Substitutions in a minibinder against BgtE-20055

The target is BgtE-20055 from Blumeria graminis.

Target sequence: MKFFTIGSVSALFCILGPVTAMSNKSKQQPLPVPKPNQEFTMSCQNGNSYEKSQLVLAVQTAKQVMGPNNTHNGYPFRLNWPPYEIPGQLWYYPVAEGQGIQDFVVFNTDDQIAGVVTRHVFNGQEIFRPCEII

Starting minibinder sequence: QNNIDFNSMTEAQIEDLKREFYLSMQKDFFDSKGISEPSAAAKQRYKEENKDWIDEQFYLWLDRMRAQQQ

Here is the predicted structure of the unmutated complex.
């Protein structure tokens, strides 16, 4: 927000002087995403990891549920935060079936994988921790 | 969310909420590893590795909550 090098539209990736960090509120910088042809593993802070092939299958399953106008009930849900370096509406869908669903693949309207997030709930609200690309 | 007025909190109330946020994240981490009573050393290591990131996320989260209440 305040420490842009470019207008507010571009501020998502402005590295503002955190060395000059003040009480200013700054926009969350968009997270990097894997390239379409990249092989990768997602490593989550909770110790879970996911290969690209697992995530591709999860996205395919999510798309089967969504239908053409996104009129489905339940997962996938829209991801409003954090932002990613990828265009389009972001969605999150469980990457594992069964008890203790905590990790979700994040993908856009073109079925490109943005990453994986781990869900935390605080004060009745969802907080998503991005997993690391390896 | 429920009934909290994020726009009128005192600094002391914000610090209490920030501590609660941190402890919630820490609990989720150790629960995911099946550890219900982590040692002091494990908690210290978690703090060294995660506190700065968690603090940053707390203020970003607080900003979002304040924006939603407008």
């Amino acid at each position: 927000m305040k420490f842009f090098t470019i207008g507010s539209v571009s501020a998502l990736f402005c590295i503002l002087g955190p060395v000059t960090a003040m009480s200013n509120k700054s926009k969350q910088q968009p997270l990097p995403v894997p390239k379409p042809n990249q092989e990768f593993t997602m490593s989550c802070q909770n110790g879970n990891s996911y290969e690209k092939s697992q995530l591709v299958l999860a996205v395919q399953t999510a798309k089967q549920v969504m239908g053409p106008n996104n009129t489905h009930n339940g997962y996938p849900f829209r991801l409003n935060w954090p932002p990613y370096e990828i265009p389009g509406q972001l969605w999150y869908y469980p990457v594992a079936e069964g008890q203790g669903i905590q990790d979700f693949v994040v993908f856009n309207t073109d079925d490109q994988i943005a990453g994986v997030v781990t869900r935390h709930v605080f004060n009745g609200q969802e907080i998503f921790r991005p997993c690391e690309i390896i | 969310q429920n009934n909290i007025d994020f726009n009128s909190m005192t600094e002391a109330q914000i610090e209490d909420l920030k501590r609660e946020f941190y402890l919630s994240m820490q609990k989720d981490f150790f629960d995911s590893k099946g550890i219900s009573e982590p040692s002091a050393a494990a908690k210290q290591r978690y703090k060294e590795e995660n506190k700065d990131w968690i603090d940053e996320q707390f203020y970003l989260w607080l900003d979002r909550m304040r924006a939603q209440q407008q």

The structures and binding outcomes described here are all computed predictions, not measurements.

Candidate 1. D63G and M65L alter the binder's second helix, where D63 grazes target K25 and M65 rests against target Q125. The predicted association is on par with that of the baseline, initially the starting design, which is retained. The pose shifts, but G63 still skims target K25, along with S26, and L65 keeps the Q125 contact.

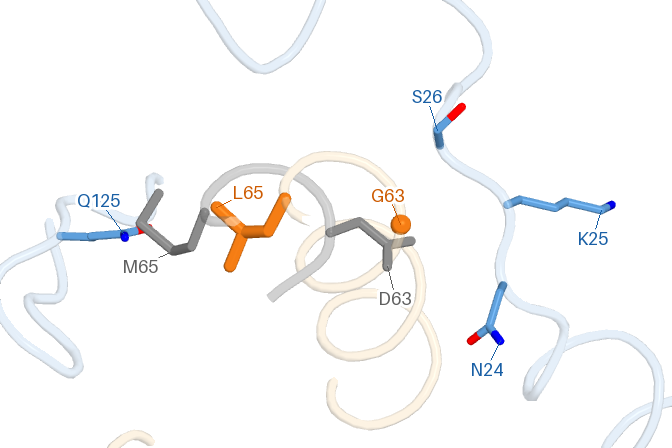
D63G and M65L near target N24, K25, S26 and Q125, with old side chains gray, new ones orange and target residues blue. The close-ups each come from a single predicted structure, whose polar contacts are dashed; the text follows the consensus of the predictions, so the two can differ.

Candidate 2. M65I replaces the same methionine beside target Q125, and R66M replaces an arginine with no stable target contact. Neither baseline nor variant is predicted to be the better binder, so the baseline stays. In a shifted pose, I65 meets target Q125 and M66 reaches target V9. Position 65 appears to accept several nonpolar shapes.

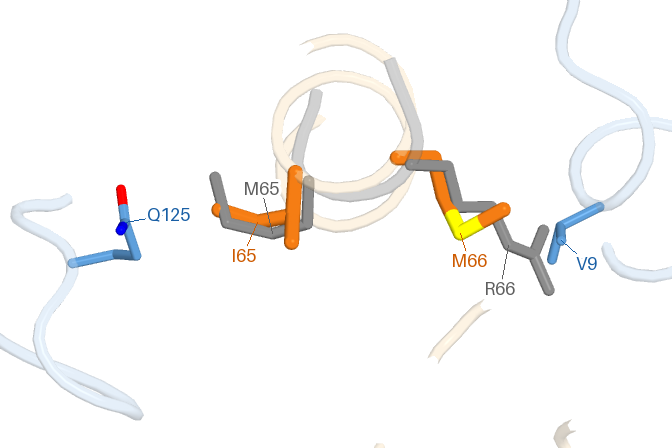
R66M and M65I near target V9 and Q125, with the old binder superimposed on the new pose.

Candidate 3. D28L removes a first-helix carboxylate that lies against and hydrogen-bonds to target H120, while L60V shortens a second-helix residue touching target Q28. Predicted affinity is severely compromised. The variant cannot be placed reliably, so its contacts are unknown. Leucine's inability to hydrogen-bond to the histidine may matter, but the two effects cannot be separated.

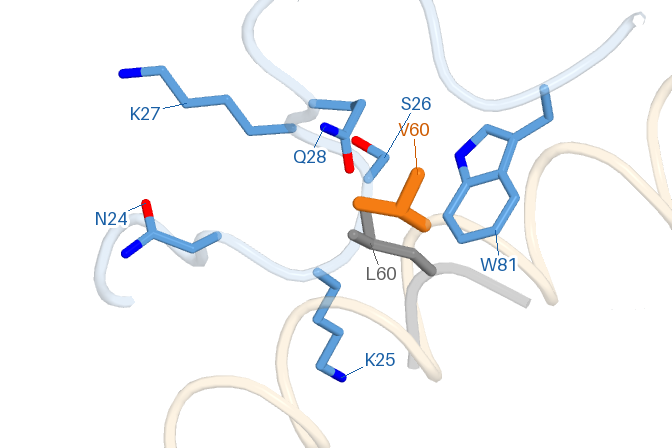
L60V near target N24, K25, S26, K27, Q28 and W81.

Candidate 4. N50D changes a second-helix asparagine that hydrogen-bonds to target Q45 and R129. This substitution strengthens the predicted association and enters the baseline. D50 keeps the bond to Q45 and forms a salt bridge with R129. Aspartate has nearly the shape of asparagine, so the gain probably comes from placing a negative charge beside the arginine.

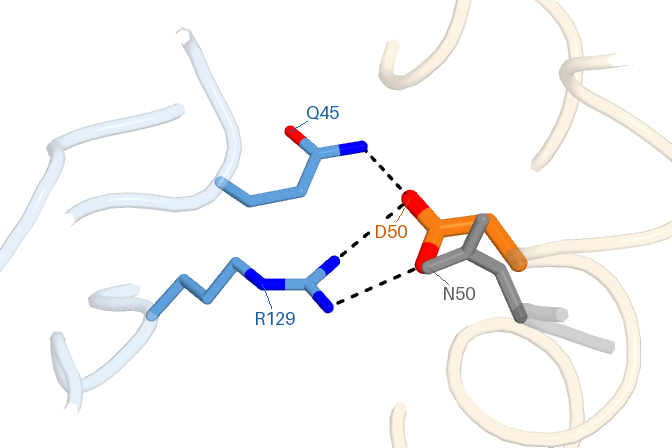
N50D with target Q45 and R129.

Candidate 5. L17V shortens a first-helix residue that lies against target F122. The computed verdict is reduced binding, and L17 is kept. Valine still touches F122, so the contact pattern alone does not explain the loss. It may cover the ring less fully, and its branching near the backbone is less suited to a helix.

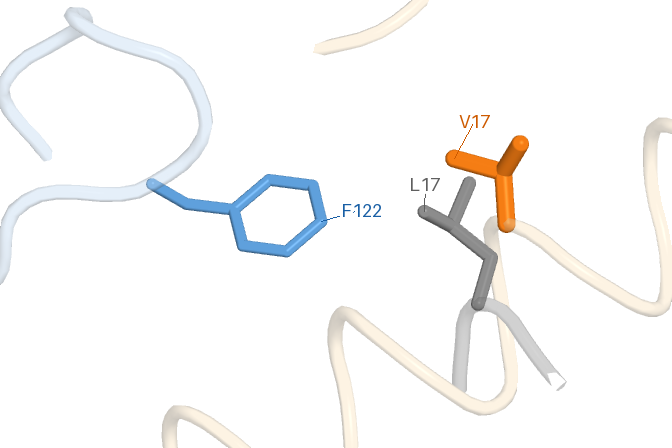
L17V beside target F122.

Candidate 6. L17N and F29D put polar groups at first-helix positions contacting target F122 and Q45, respectively. With both introduced, much looser binding is expected. N17 only brushes target F122 and N123, and binder S24 loses F122. D29 gains a salt bridge to target R129, while binder S32, K33 and W53 pick up target Q102, N46 and P130, respectively. These additions apparently cannot offset poorer nonpolar packing.

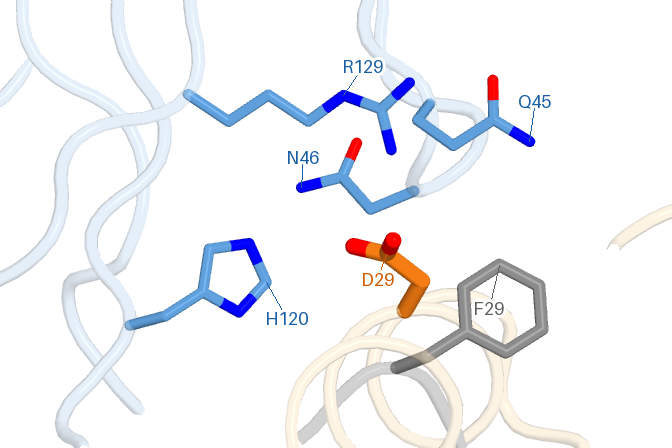
F29D near target Q45, N46, H120 and R129.

Candidate 7. I4S changes a binder loop residue that grazes target N123, and S32Q lengthens a first-helix residue in light contact with target N46 and Q102. The modelled association is disfavored relative to the baseline. S4 has no lasting contact, but Q32 meets both N46 and Q102, hydrogen-bonding to the former, and binder Q57 and L60 reach target W81. These mostly added contacts leave the decline unexplained.

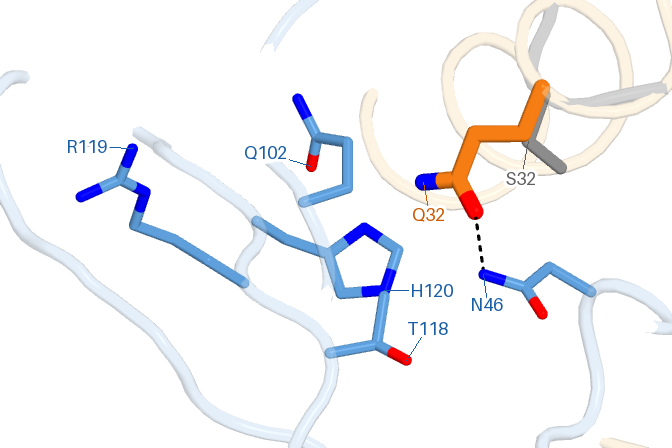
S32Q near target N46, Q102, T118, R119 and H120, with the old binder superimposed on the new pose.

Candidate 8. S24V replaces a first-helix serine against target F122, and D50S replaces the aspartate bonded to target Q45 and R129. Of baseline and variant, the better predicted binder is the baseline. The pose moves, V24 still touches F122, and binder L60 gains target W81. S50 keeps the Q45 hydrogen bond but cannot form the salt bridge, a likely cost given candidate 4, although S24V may contribute.

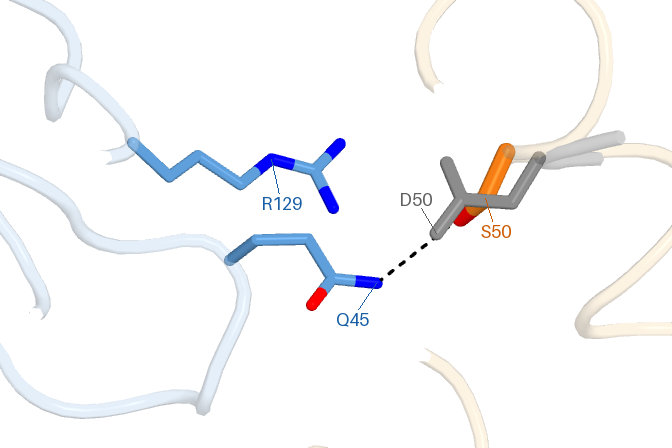
D50S with target Q45 and R129.

Candidate 9. F21I and W61K remove an aromatic ring from each binder helix. Both old residues contact target F122 and I127, and W61 also touches target N123. Computed affinity is heavily compromised, and no dependable binding geometry emerges. Losing both rings while introducing a charge beside a nonpolar patch plausibly disrupts the center of the interface.

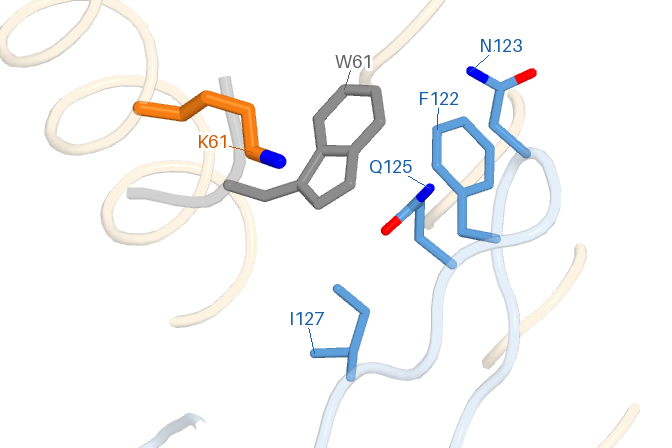
W61K near target F122, N123, Q125 and I127, with the variant superimposed on the earlier design's pose.

Candidate 10. F29L replaces the ring against target Q45, and R64M replaces a second-helix arginine lying on target W81. Together they weaken the predicted association. In an altered pose, L29 touches target Q45 and N46, M64 merely skims target Q125, and binder W61 loses target I127. Binder K33 bonds to the Q45 backbone, and binder Q57 and L60 reach I127 and W81. The rearranged packing may fit less well, though neither substitution is isolated.

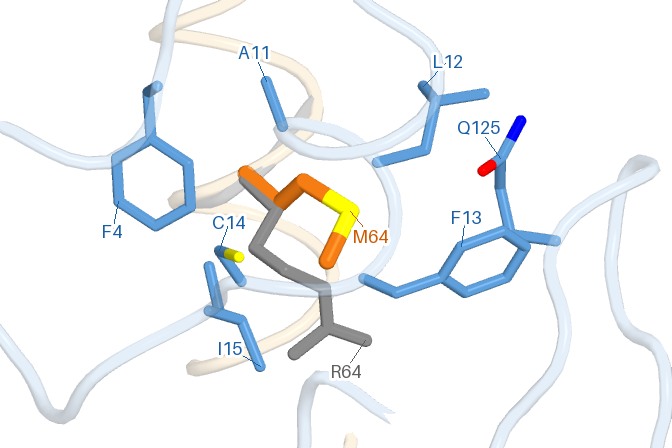
R64M near target F4, A11, L12, F13, C14, I15 and Q125, with the old binder superimposed on the new pose.

Candidate 11. S32K changes the serine that brushes target N46 and Q102, and R64Q shortens the arginine on target W81. The predicted verdict is greatly reduced binding. K32 touches target Q102 and T118 and hydrogen-bonds to the backbone of target R119. Q64 retains only marginal contact with W81, which binder L60 now meets. As in candidate 7, a longer residue at position 32 adds contacts without an overall benefit; the weakened tryptophan contact may also matter.

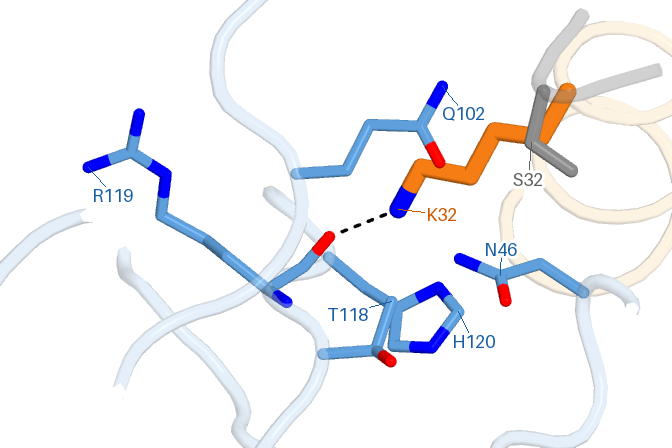
S32K near target N46, Q102, T118, R119 and H120.

Candidate 12. F29Y adds a hydroxyl to the ring against target Q45, and W61F shrinks the ring contacting target F122, N123 and I127. With these introduced, tighter binding is expected, and both enter the baseline. Y29 stays on Q45, while F61 keeps F122 and N123 and trades I127 for target Q125. Binder Q57 takes up I127, and binder L60 replaces R64 on target W81. Both positions remain aromatic, and the smaller ring may let the second helix seat better, but credit belongs to the pair.

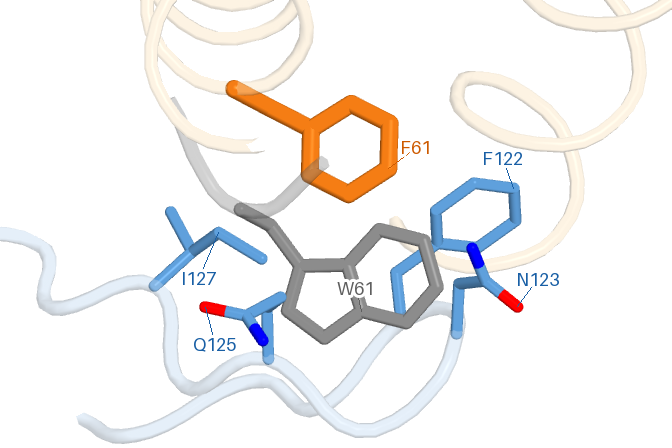
W61F with target F122, N123, Q125 and I127.

Candidate 13. F21L replaces the ring spanning target F122 and I127, and Y46T shortens a second-helix residue grazing target Q45. The variant's computed association is disfavored relative to the baseline. L21 retains F122 but loses I127, and T46 makes no persistent contact. Together with candidate 9, this suggests that position 21 needs the reach of a ring, although neither tests it alone.

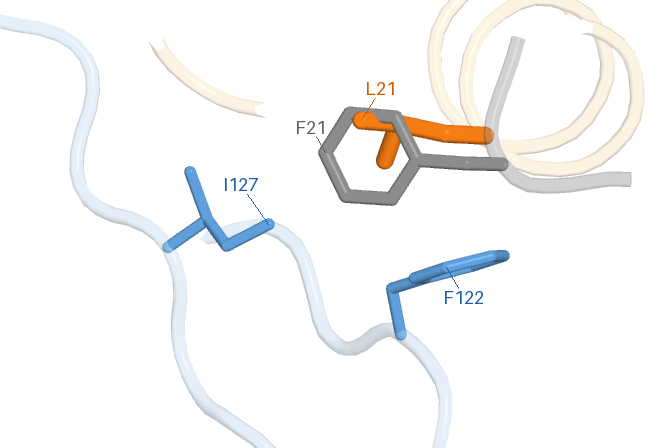
F21L beside target F122 and I127.

Candidate 14. Y46F removes only the hydroxyl from the binder tyrosine near target Q45. Neither design is predicted to bind better, and the baseline keeps Y46. F46 touches Q45 just as lightly, while contact with target I127 passes from binder Q57 to F61. The hydroxyl seems dispensable at this peripheral position.

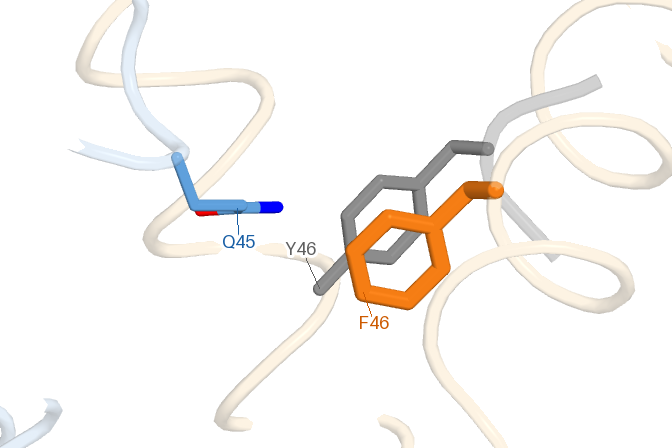
Y46F near target Q45.

Candidate 15. D28Y replaces the aspartate hydrogen-bonded to target H120, and L60Q replaces the leucine now on target W81. Modelled affinity is sharply compromised. The pose changes, with Y28 lying against target T118 and H120 without the hydrogen bond, and Q60 still on W81. Binder K33 and R64 bond to the backbones of target Q45 and E126, respectively. The lost histidine bond and a more polar partner for the tryptophan are both plausible causes.

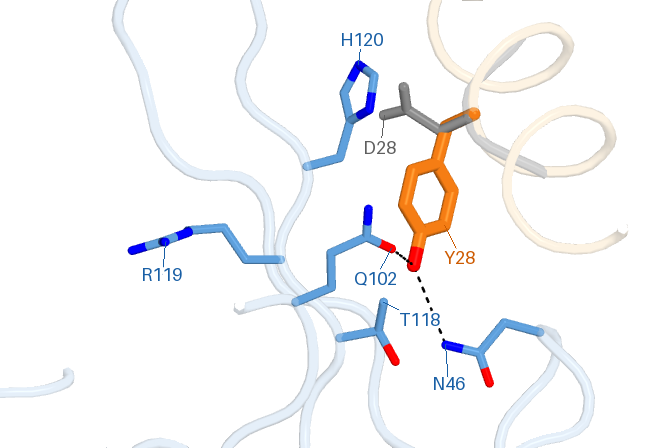
D28Y near target N46, Q102, T118, R119 and H120, with the old binder superimposed on the new pose.

Candidate 16. D5N neutralizes a binder loop residue with no consistent target contact, and M25F replaces a first-helix methionine against target H120. The pair strengthens the predicted association and is carried forward. N5 still makes no regular contact, whereas F25 spans target H120 and I127, and binder S24 gains a hydrogen bond to H120. Fuller packing by the ring is the likelier explanation, though an effect of D5N is not excluded.

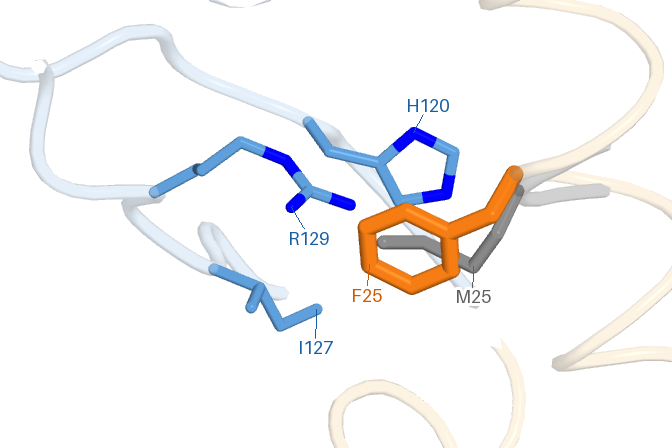
M25F near target H120, I127 and R129, with the old binder superimposed on the new pose.

The best design overall is candidate 16, which carries D5N, M25F, F29Y, N50D and W61F. It is predicted to bind far better than the starting design, and its interface is modelled with confidence.

Final sequence: QNNINFNSMTEAQIEDLKREFYLSFQKDYFDSKGISEPSAAAKQRYKEEDKDWIDEQFYLFLDRMRAQQQ

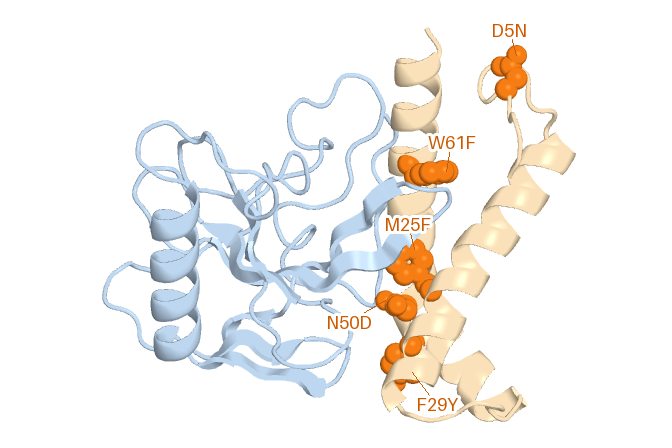
The final complex, with the target pale blue, the binder pale orange and side chains that differ from the start shown as orange spheres.

The predictions favor a binder that covers the target's strand residues F122 and I127 with nonpolar side chains: leucine at binder position 17 and aromatic rings at 21, 25 and 61. Around this core, they favor aspartate at 50 for target Q45 and R129, hydrogen bonds from D28 and S24 to target H120, an aromatic residue at 29 against Q45, and leucine at 60 on target W81. Binder E20, W53 and Q57 also make contacts but are untested, while position 65 tolerates other aliphatic residues and position 46 can lose its hydroxyl.

The predictions disfavor shortening L17, placing polar or charged residues at 17 or 61, removing the rings at 21 or 29, replacing D28 or D50, and lengthening S32. Variants that replace L60 or R64 also fare worse. Only the preferences for aspartate over asparagine at 50 and leucine over valine at 17 rest on single substitutions; the others are inferred from pairs.